Designing a nanobody against a mycobacterial HicA toxin

The target is a HicA-family toxin from Mycobacteriales, possibly one domain of a longer protein: MGDGEFPSLKATKLLQILKKRLGYTVVKGSRKGGGSHCDLVADGRKKIRWAFHNKVSVPPRSVKSVLVDQAGLTVEEAKEVLGIV
The binder is a nanobody of 117 residues, and its starting sequence was: QVQLQESGGGLVQPGGSLRLSCAASGSVPGFFRMGWYRQAPGKQREPVAISFTAGPPKYAEPVKGRFTISRDNAQNKVYLQMNSLKPEDTAVYYCWLRLVGYEEESWGQGTQVTVSS

Structure prediction before any mutation:
Amino acid sequence: MGDGEFPSLKATKLLQILKKRLGYTVVKGSRKGGGSHCDLVADGRKKIRWAFHNKVSVPPRSVKSVLVDQAGLTVEEAKEVLGIV
Amino acid sequence: QVQLQESGGGLVQPGGSLRLSCAASGSVPGFFRMGWYRQAPGKQREPVAISFTAGPPKYAEPVKGRFTISRDNAQNKVYLQMNSLKPEDTAVYYCWLRLVGYEEESWGQGTQVTVSS
């Protein structure tokens, strides 16, 4: 039900949303075991483990998981951030 | 870190109109709710109108149909058009902002609105 209401997004688009709309920044040197994985941090928000390559389209359930489970938004807040209220 | 500055309050006759403005400055990340609360003497501060980044605004029942909130996202400003003012609208009006997903709120200093003959 809730997953079907979320879009898929290109990884670059989702990352830009996290940075510009939620204030996340990439933590340099936070990688473990691979070149494209990193942590995203924002004051007052939960840390996000970012594991998507730039060319990937992030499926709806993963878009929801990043915003709700990792960033700590409610579903309603996540939809507001994506512009799909 | 967000600073809010209200303007546009004053004294007005019953039935008159005022337009309040609020500008947000400082480091304002892209998604936030803005709006107006008011506090009459001896009463609790109460919400008046809330503008969401997406979706329709929300109004307190006593002001529906008389007040209209609008928002200029390019300038991080919010406006409250107050029509058909009544003596019970007399209060200090506060601009309010909250980043989506945060519990912390930012408040302006308030602007006095007095509706009196």

Both chains are numbered sequentially from their first residue, so the binder's numbers do not follow an antibody scheme. HicA toxins belong to bacterial toxin-antitoxin systems, in which a partner antitoxin keeps the toxin in check.

The site on the target combines two helical stretches, K20 to L22 and E76 to L82, with nearby loop residues G23, D43, G44, R45, L73, G83 and I84. It is strongly charged: E76, E77 and E80 are acidic, while K20, R21, R45 and K79 are basic. Small patches of glycine and greasy side chains lie between them. The binder faces it with three loops, CDR1, CDR2 and CDR3. Every structure and every verdict below was computed, and no experiment stands behind any of them. For the starting design, the modelling gave no placement on the target firm enough to assign contacts.

The first variant carried G101Q, in CDR3. Glycine has no side chain, and glutamine adds a long polar one; what G101 touched could not be said. The variant was inferior by the score, so the starting design remained the working design. Q101 could not be placed reliably either, so the contacts do not explain the result.

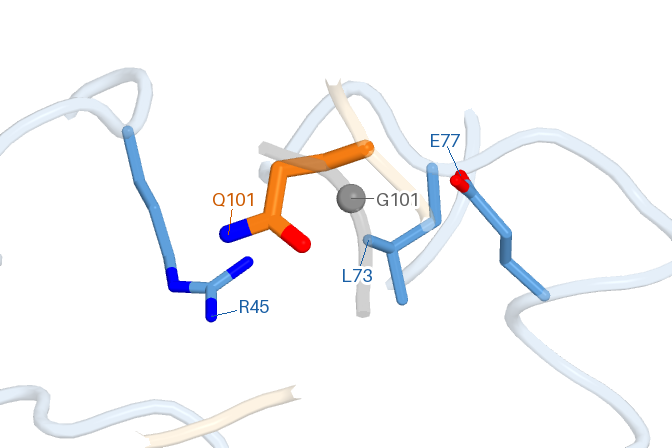
G101Q in CDR3, with the old side chain in gray, the new one in orange, and the target's R45, L73 and E77 in blue. Each close-up shows one of several predicted models, with close polar atoms joined by dashes; the text counts only contacts that most of the models share.

Next came Y102D, one position along in CDR3. It exchanged a large aromatic side chain for a small, negatively charged one, again with no dependable contacts beforehand. This variant was predicted to bind worse, and Y102 was kept. D102 had no trustworthy placement. Losing the tyrosine's large aromatic surface may have hurt, but that is only an inference.

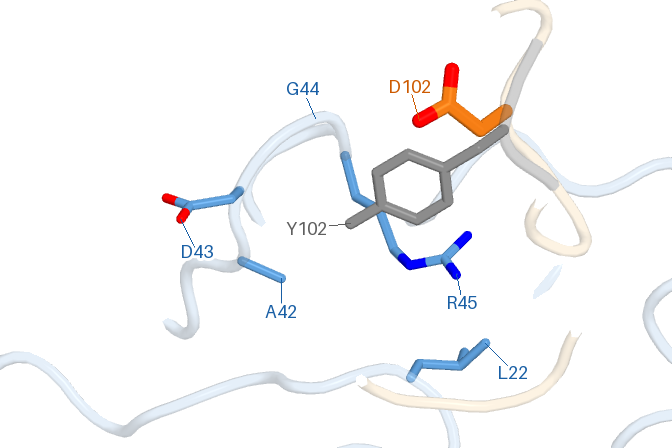
Y102D in CDR3, beside the target's L22, A42, D43, G44 and R45.

Position 101 was then tried with a smaller residue, G101S. Serine adds only a short polar group to the glycine, whose own contacts were still unknown. By the score, this variant too was inferior to the working design, which stood unchanged. With no reliable pose for S101, the cause stayed open, although both replacements had put a side chain where there was none.

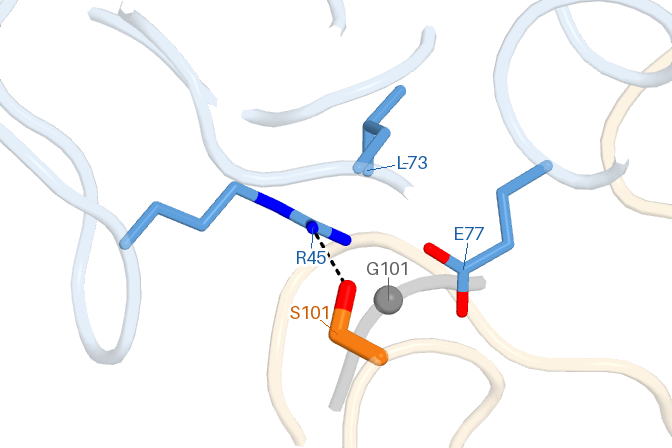
G101S in CDR3, beside the target's R45, L73 and E77.

The following variant held two mutations: G55W in CDR2, which put a large aromatic side chain in place of none, and Y102I in CDR3, which swapped an aromatic for a greasy, branched one. Neither old residue had assignable contacts. The pair was predicted to bind better, and both mutations were carried forward. W55 now lay against the target's K79 and E80, and its side chain hydrogen-bonded to the backbone of I84. I102 rested on G44 and R45. Added nonpolar surface probably helped, but the two mutations arrived together and their shares cannot be separated.

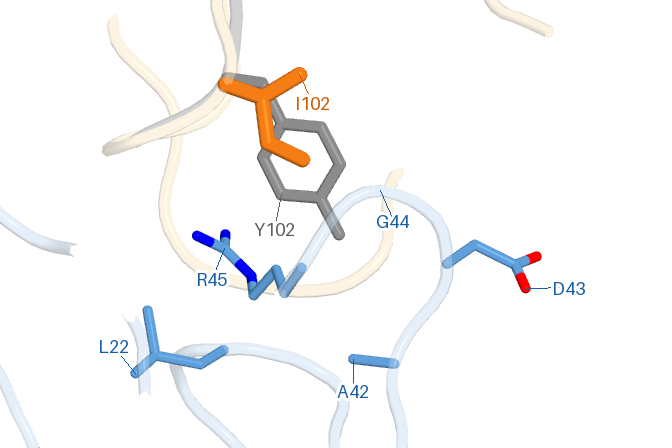
Y102I in CDR3, beside the target's L22, A42, D43, G44 and R45.

With contacts now visible, R33N tested CDR1. In the working design, R33 formed a salt bridge with the target's E80; asparagine is shorter and uncharged. The variant was predicted to bind far worse, and R33 stayed. N33 had no dependable placement. The likely reason is the lost positive charge opposite an acidic residue.

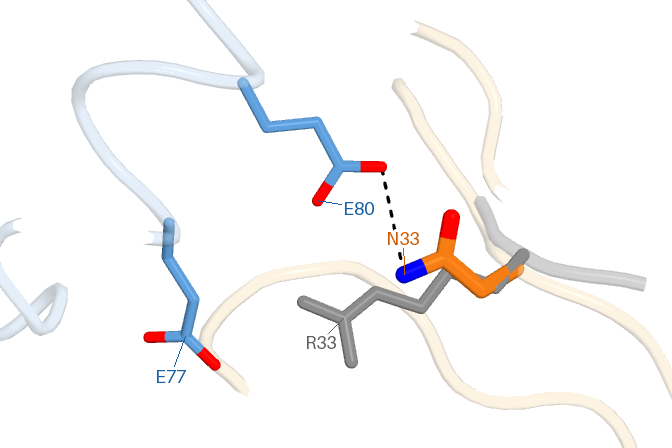
R33N in CDR1, beside the target's E77 and E80.

Another double variant combined A54R in CDR2 with G101S in CDR3. A54 had only slight contact with the target's E80 and G83, and G101 only slight contact with R45, L73 and E77. By the score it was greatly inferior, and neither mutation was kept. Neither new residue could be placed with confidence. Nothing here shows which mutation did the damage.

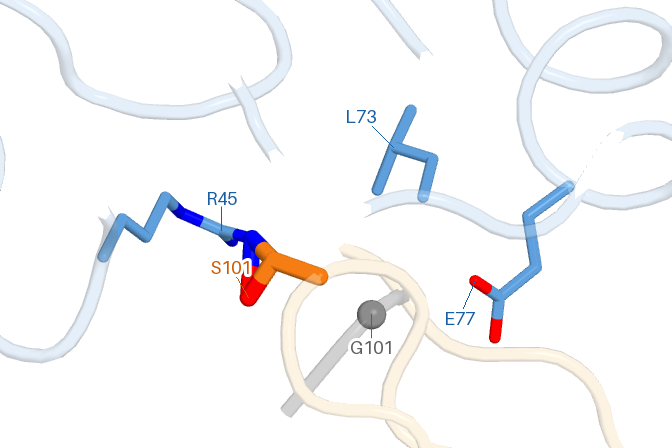
G101S in CDR3, from the variant that also held A54R, beside the target's R45, L73 and E77.

R33H returned to CDR1 and the salt bridge with E80. Histidine is smaller than arginine and much less often charged. The variant came out level with the working design, and with no gain to carry forward, R33 was retained. H33 still lay against E80 and hydrogen-bonded to it. Elsewhere, the binder's R98 gained a salt bridge with the target's E77, while W55 lost its hydrogen bond to the backbone of I84. These changes may have roughly offset one another.

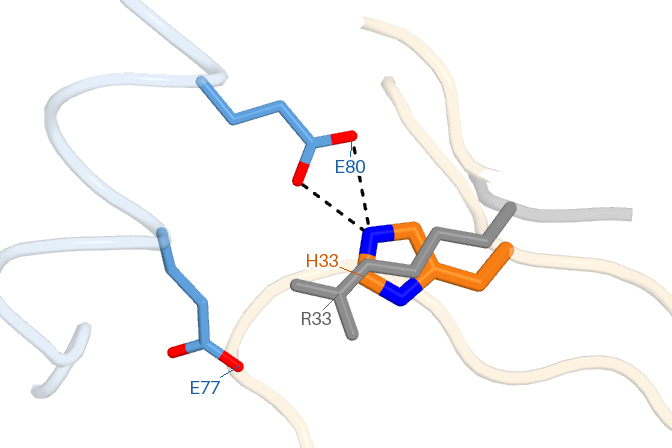
R33H in CDR1, beside the target's E77 and E80.

V100H changed the middle of CDR3. V100 packed against the target's E77, and its backbone hydrogen-bonded to the target's R45. Histidine is larger and more polar. This variant was predicted to bind far worse, so V100 remained. No firm contacts could be assigned to H100. A bulkier, polar ring may have suited this spot less well than a compact, greasy side chain.

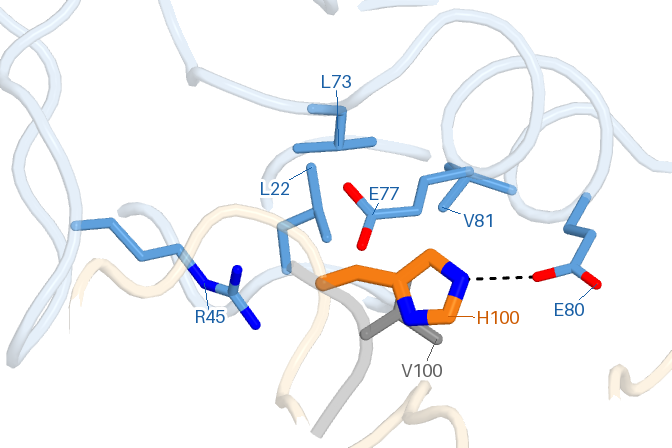
V100H in CDR3, beside the target's L22, R45, L73, E77, E80 and V81.

R33K asked whether positive charge alone was enough at position 33, where arginine still held its salt bridge with E80. Lysine keeps the charge but carries it on a slim chain ending in a single amine. The score put this variant far below the working design, and the mutation was dropped. K33 had no reliable pose. Charge by itself was apparently insufficient, perhaps because lysine lacks arginine's broad, flat end group.

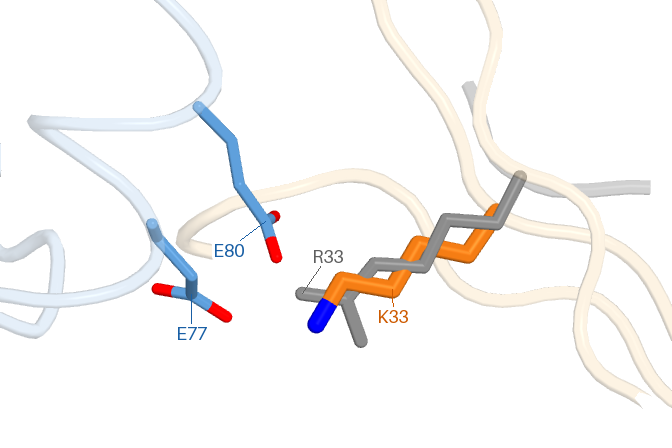
R33K in CDR1, beside the target's E77 and E80.

G101S was now made alone in the working design, where G101 made slight contact with the target's R45, L73 and E77. It was predicted to bind far worse, and the glycine stayed. S101 could not be placed with confidence. The serine was therefore enough to cause a large predicted loss without A54R, possibly because even a small side chain is unwelcome there.

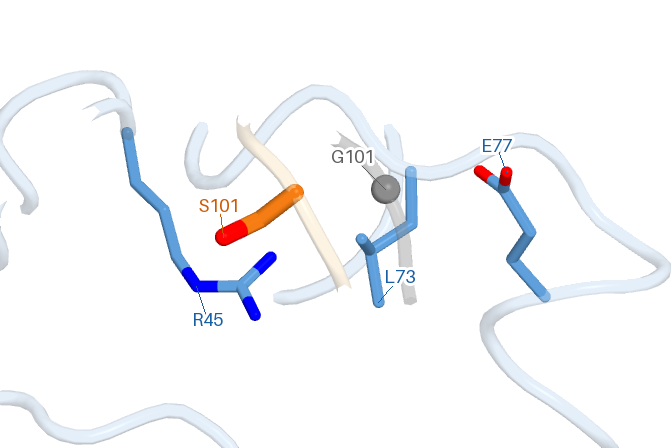
G101S in CDR3, laid onto the earlier design's pose, beside the target's R45, L73 and E77.

R98F, at the start of CDR3, replaced a charged side chain with an aromatic one. R98 had no steady contact with the target in the working design. Even so, the variant was greatly inferior by the score, and R98 was kept. F98 had no dependable placement. Losing a positive charge near the acidic E77 may have mattered, though the working design's contacts do not show it.

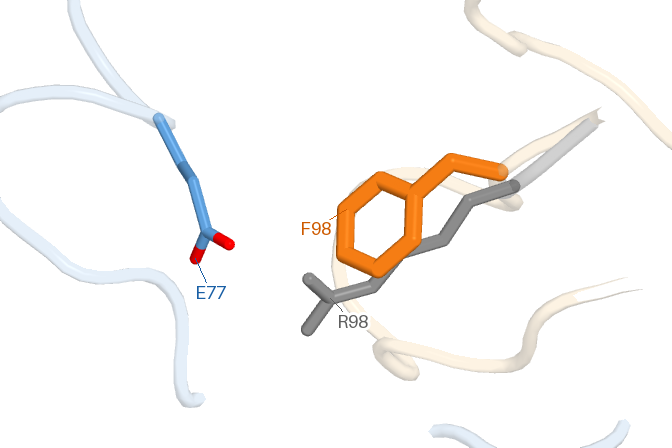
R98F in CDR3, laid onto the earlier design's pose, beside the target's E77.

A54L enlarged a small CDR2 side chain that only grazed E80 and G83. The variant was predicted to bind far better and became the working design. L54 packed against the target's G83, while R33, F52 and V100 all gained packing against E80. Leucine's larger greasy surface probably helped to settle the loops on this helix.

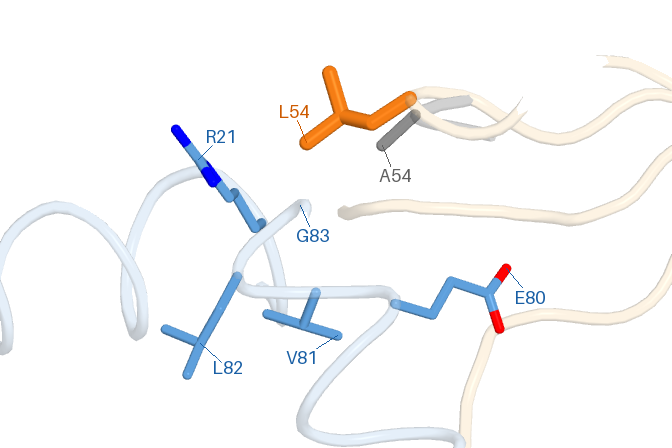
A54L in CDR2, beside the target's R21, E80, V81, L82 and G83.

R33K was tried again in this new setting, where R33 both packed against E80 and formed a salt bridge with it. The variant was again predicted to bind far worse, and the arginine stayed. K33 had no firm pose. As before, keeping the charge did not make up for losing arginine's larger end group.

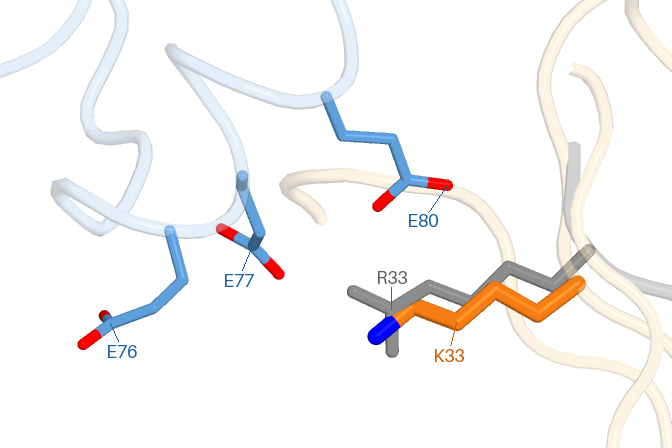
R33K in CDR1, in the design carrying L54, beside the target's E76, E77 and E80.

R33N was repeated too, against the same packing and salt bridge. By the score the variant fell far short of the working design, which was left alone. N33 could not be placed reliably, and the missing positive charge remains the simplest explanation.

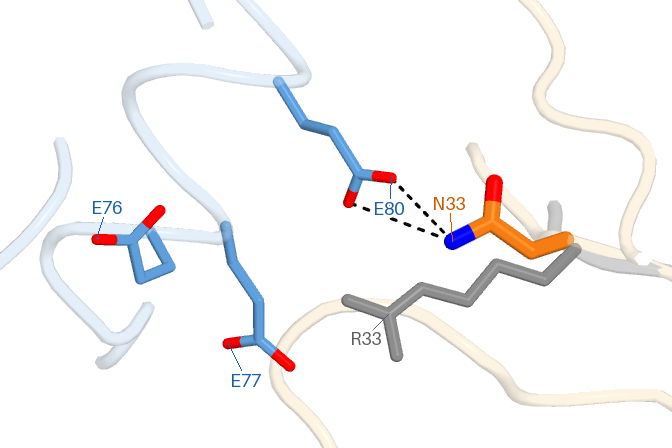
R33N in CDR1, in the design carrying L54, beside the target's E76, E77 and E80.

A further double variant paired V28I in CDR1, a slightly larger greasy side chain, with E103T in CDR3, which removed a negative charge. Neither old residue had a steady contact with the target. The pair was superior by the score, and both mutations were carried forward. I28 and T103 made no steady contact either, so the contacts do not explain the gain, and the two cannot be credited separately.

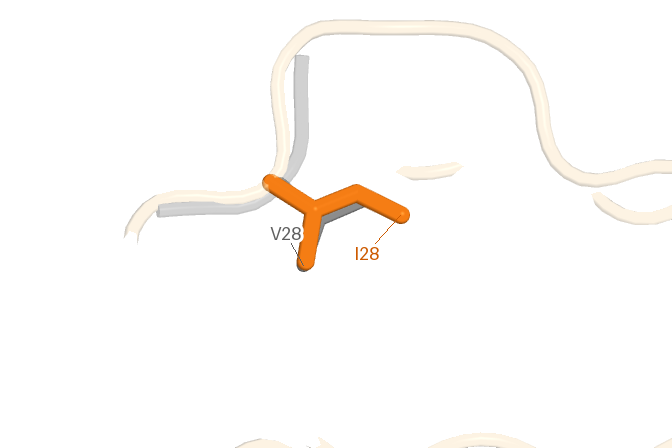
V28I in CDR1, with no target residue close enough to be drawn.

R33H was then revisited in the improved design, where R33 still packed against E80 and bridged to it. This time the variant was predicted to bind far worse, and R33 was kept. H33 again packed against E80 and hydrogen-bonded to it, and the backbone of G101 gained a hydrogen bond to E77. But F52 lost its packing on E80, and W55 lost both its packing on K79 and its hydrogen bond to the backbone of I84. The smaller histidine probably supported the neighboring contacts less well.

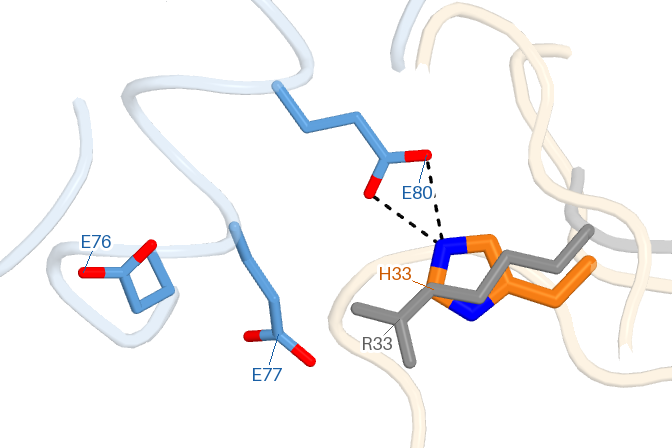
R33H in CDR1, in the design carrying L54, I28 and T103, beside the target's E76, E77 and E80.

L99D put a negative charge into CDR3 where L99 had only grazed the target's R45. The variant was inferior by the score, and L99 stayed. D99 did form a salt bridge with R45, and F31 gained packing on E80. Against that, R98 lost its salt bridge with E77, and F31 lost a backbone-to-backbone hydrogen bond with R21. The new charge pair seems not to have repaid those losses.

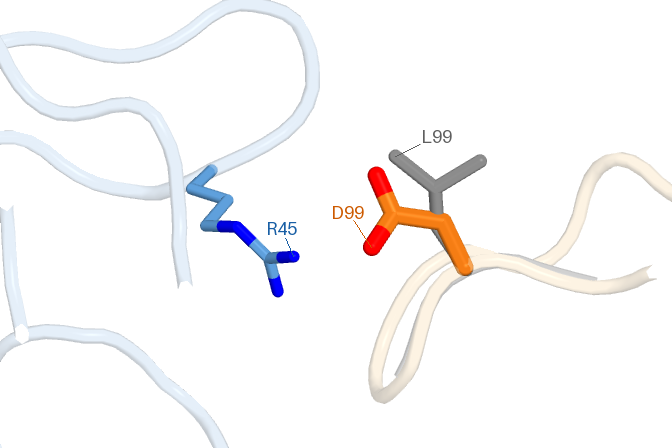
L99D in CDR3, beside the target's R45.

T53N exchanged one polar CDR2 side chain for another, at a position with no steady target contact. It was predicted to bind better and was carried forward. N53 did not touch the target steadily, but nearby W55 gained packing on G83. The effect may have been indirect, through the loop, though the contacts do not prove it.

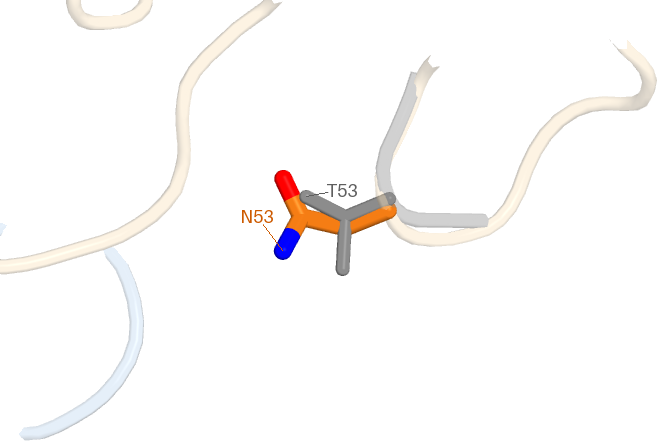
T53N in CDR2, with no target residue close enough to be drawn.

The best design overall was this last one, predicted to bind far better than the start and differing from it by V28I, T53N, A54L, G55W, Y102I and E103T: QVQLQESGGGLVQPGGSLRLSCAASGSIPGFFRMGWYRQAPGKQREPVAISFNLWPPKYAEPVKGRFTISRDNAQNKVYLQMNSLKPEDTAVYYCWLRLVGITEESWGQGTQVTVSS

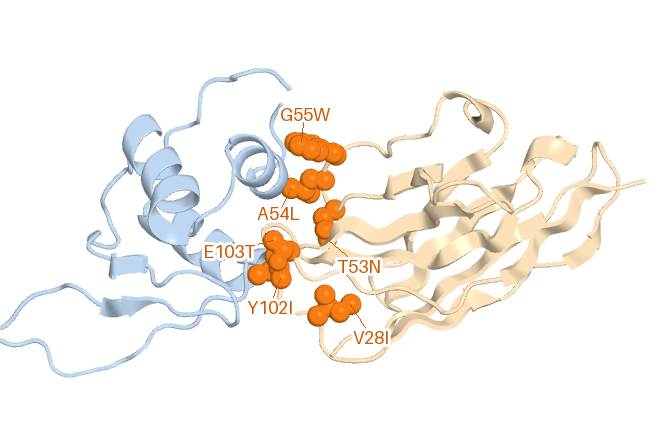
The whole final complex, with the target in pale blue, the binder in pale orange, and the side chains that differ from the start as orange spheres.

In the final model, the binder gripped the acidic helix from several sides, and the predictions favored particular chemistry at each position. Position 33 wanted arginine, which both packed on E80 and paired with its charge. Lysine and asparagine failed in two settings, while histidine held level once and then fell far behind. R98, which bridged to E77 in the final model, was also best left alone, on the evidence of one phenylalanine variant.

CDR2 favored greasy bulk. L54 packed on G83 and had clear support as a single mutation. W55 covered E76, K79, E80 and G83 and hydrogen-bonded to the backbone of I84, but it entered together with I102, which packed on G44 and R45, so the credit for that step is shared. Arginine at position 54 was never tested alone.

In CDR3, V100 suited a compact, greasy side chain, and histidine there was costly. Position 101 favored glycine, since both glutamine and serine were predicted to be worse. At position 99, an acid was unfavorable even though it found a basic partner, a reminder that one new salt bridge can come at the expense of other contacts. F31 and F52 also touched the site but were never varied, so their importance is untested. The gains from N53, and from I28 with T103, came without steady contacts of their own and are better treated as observations than as rules.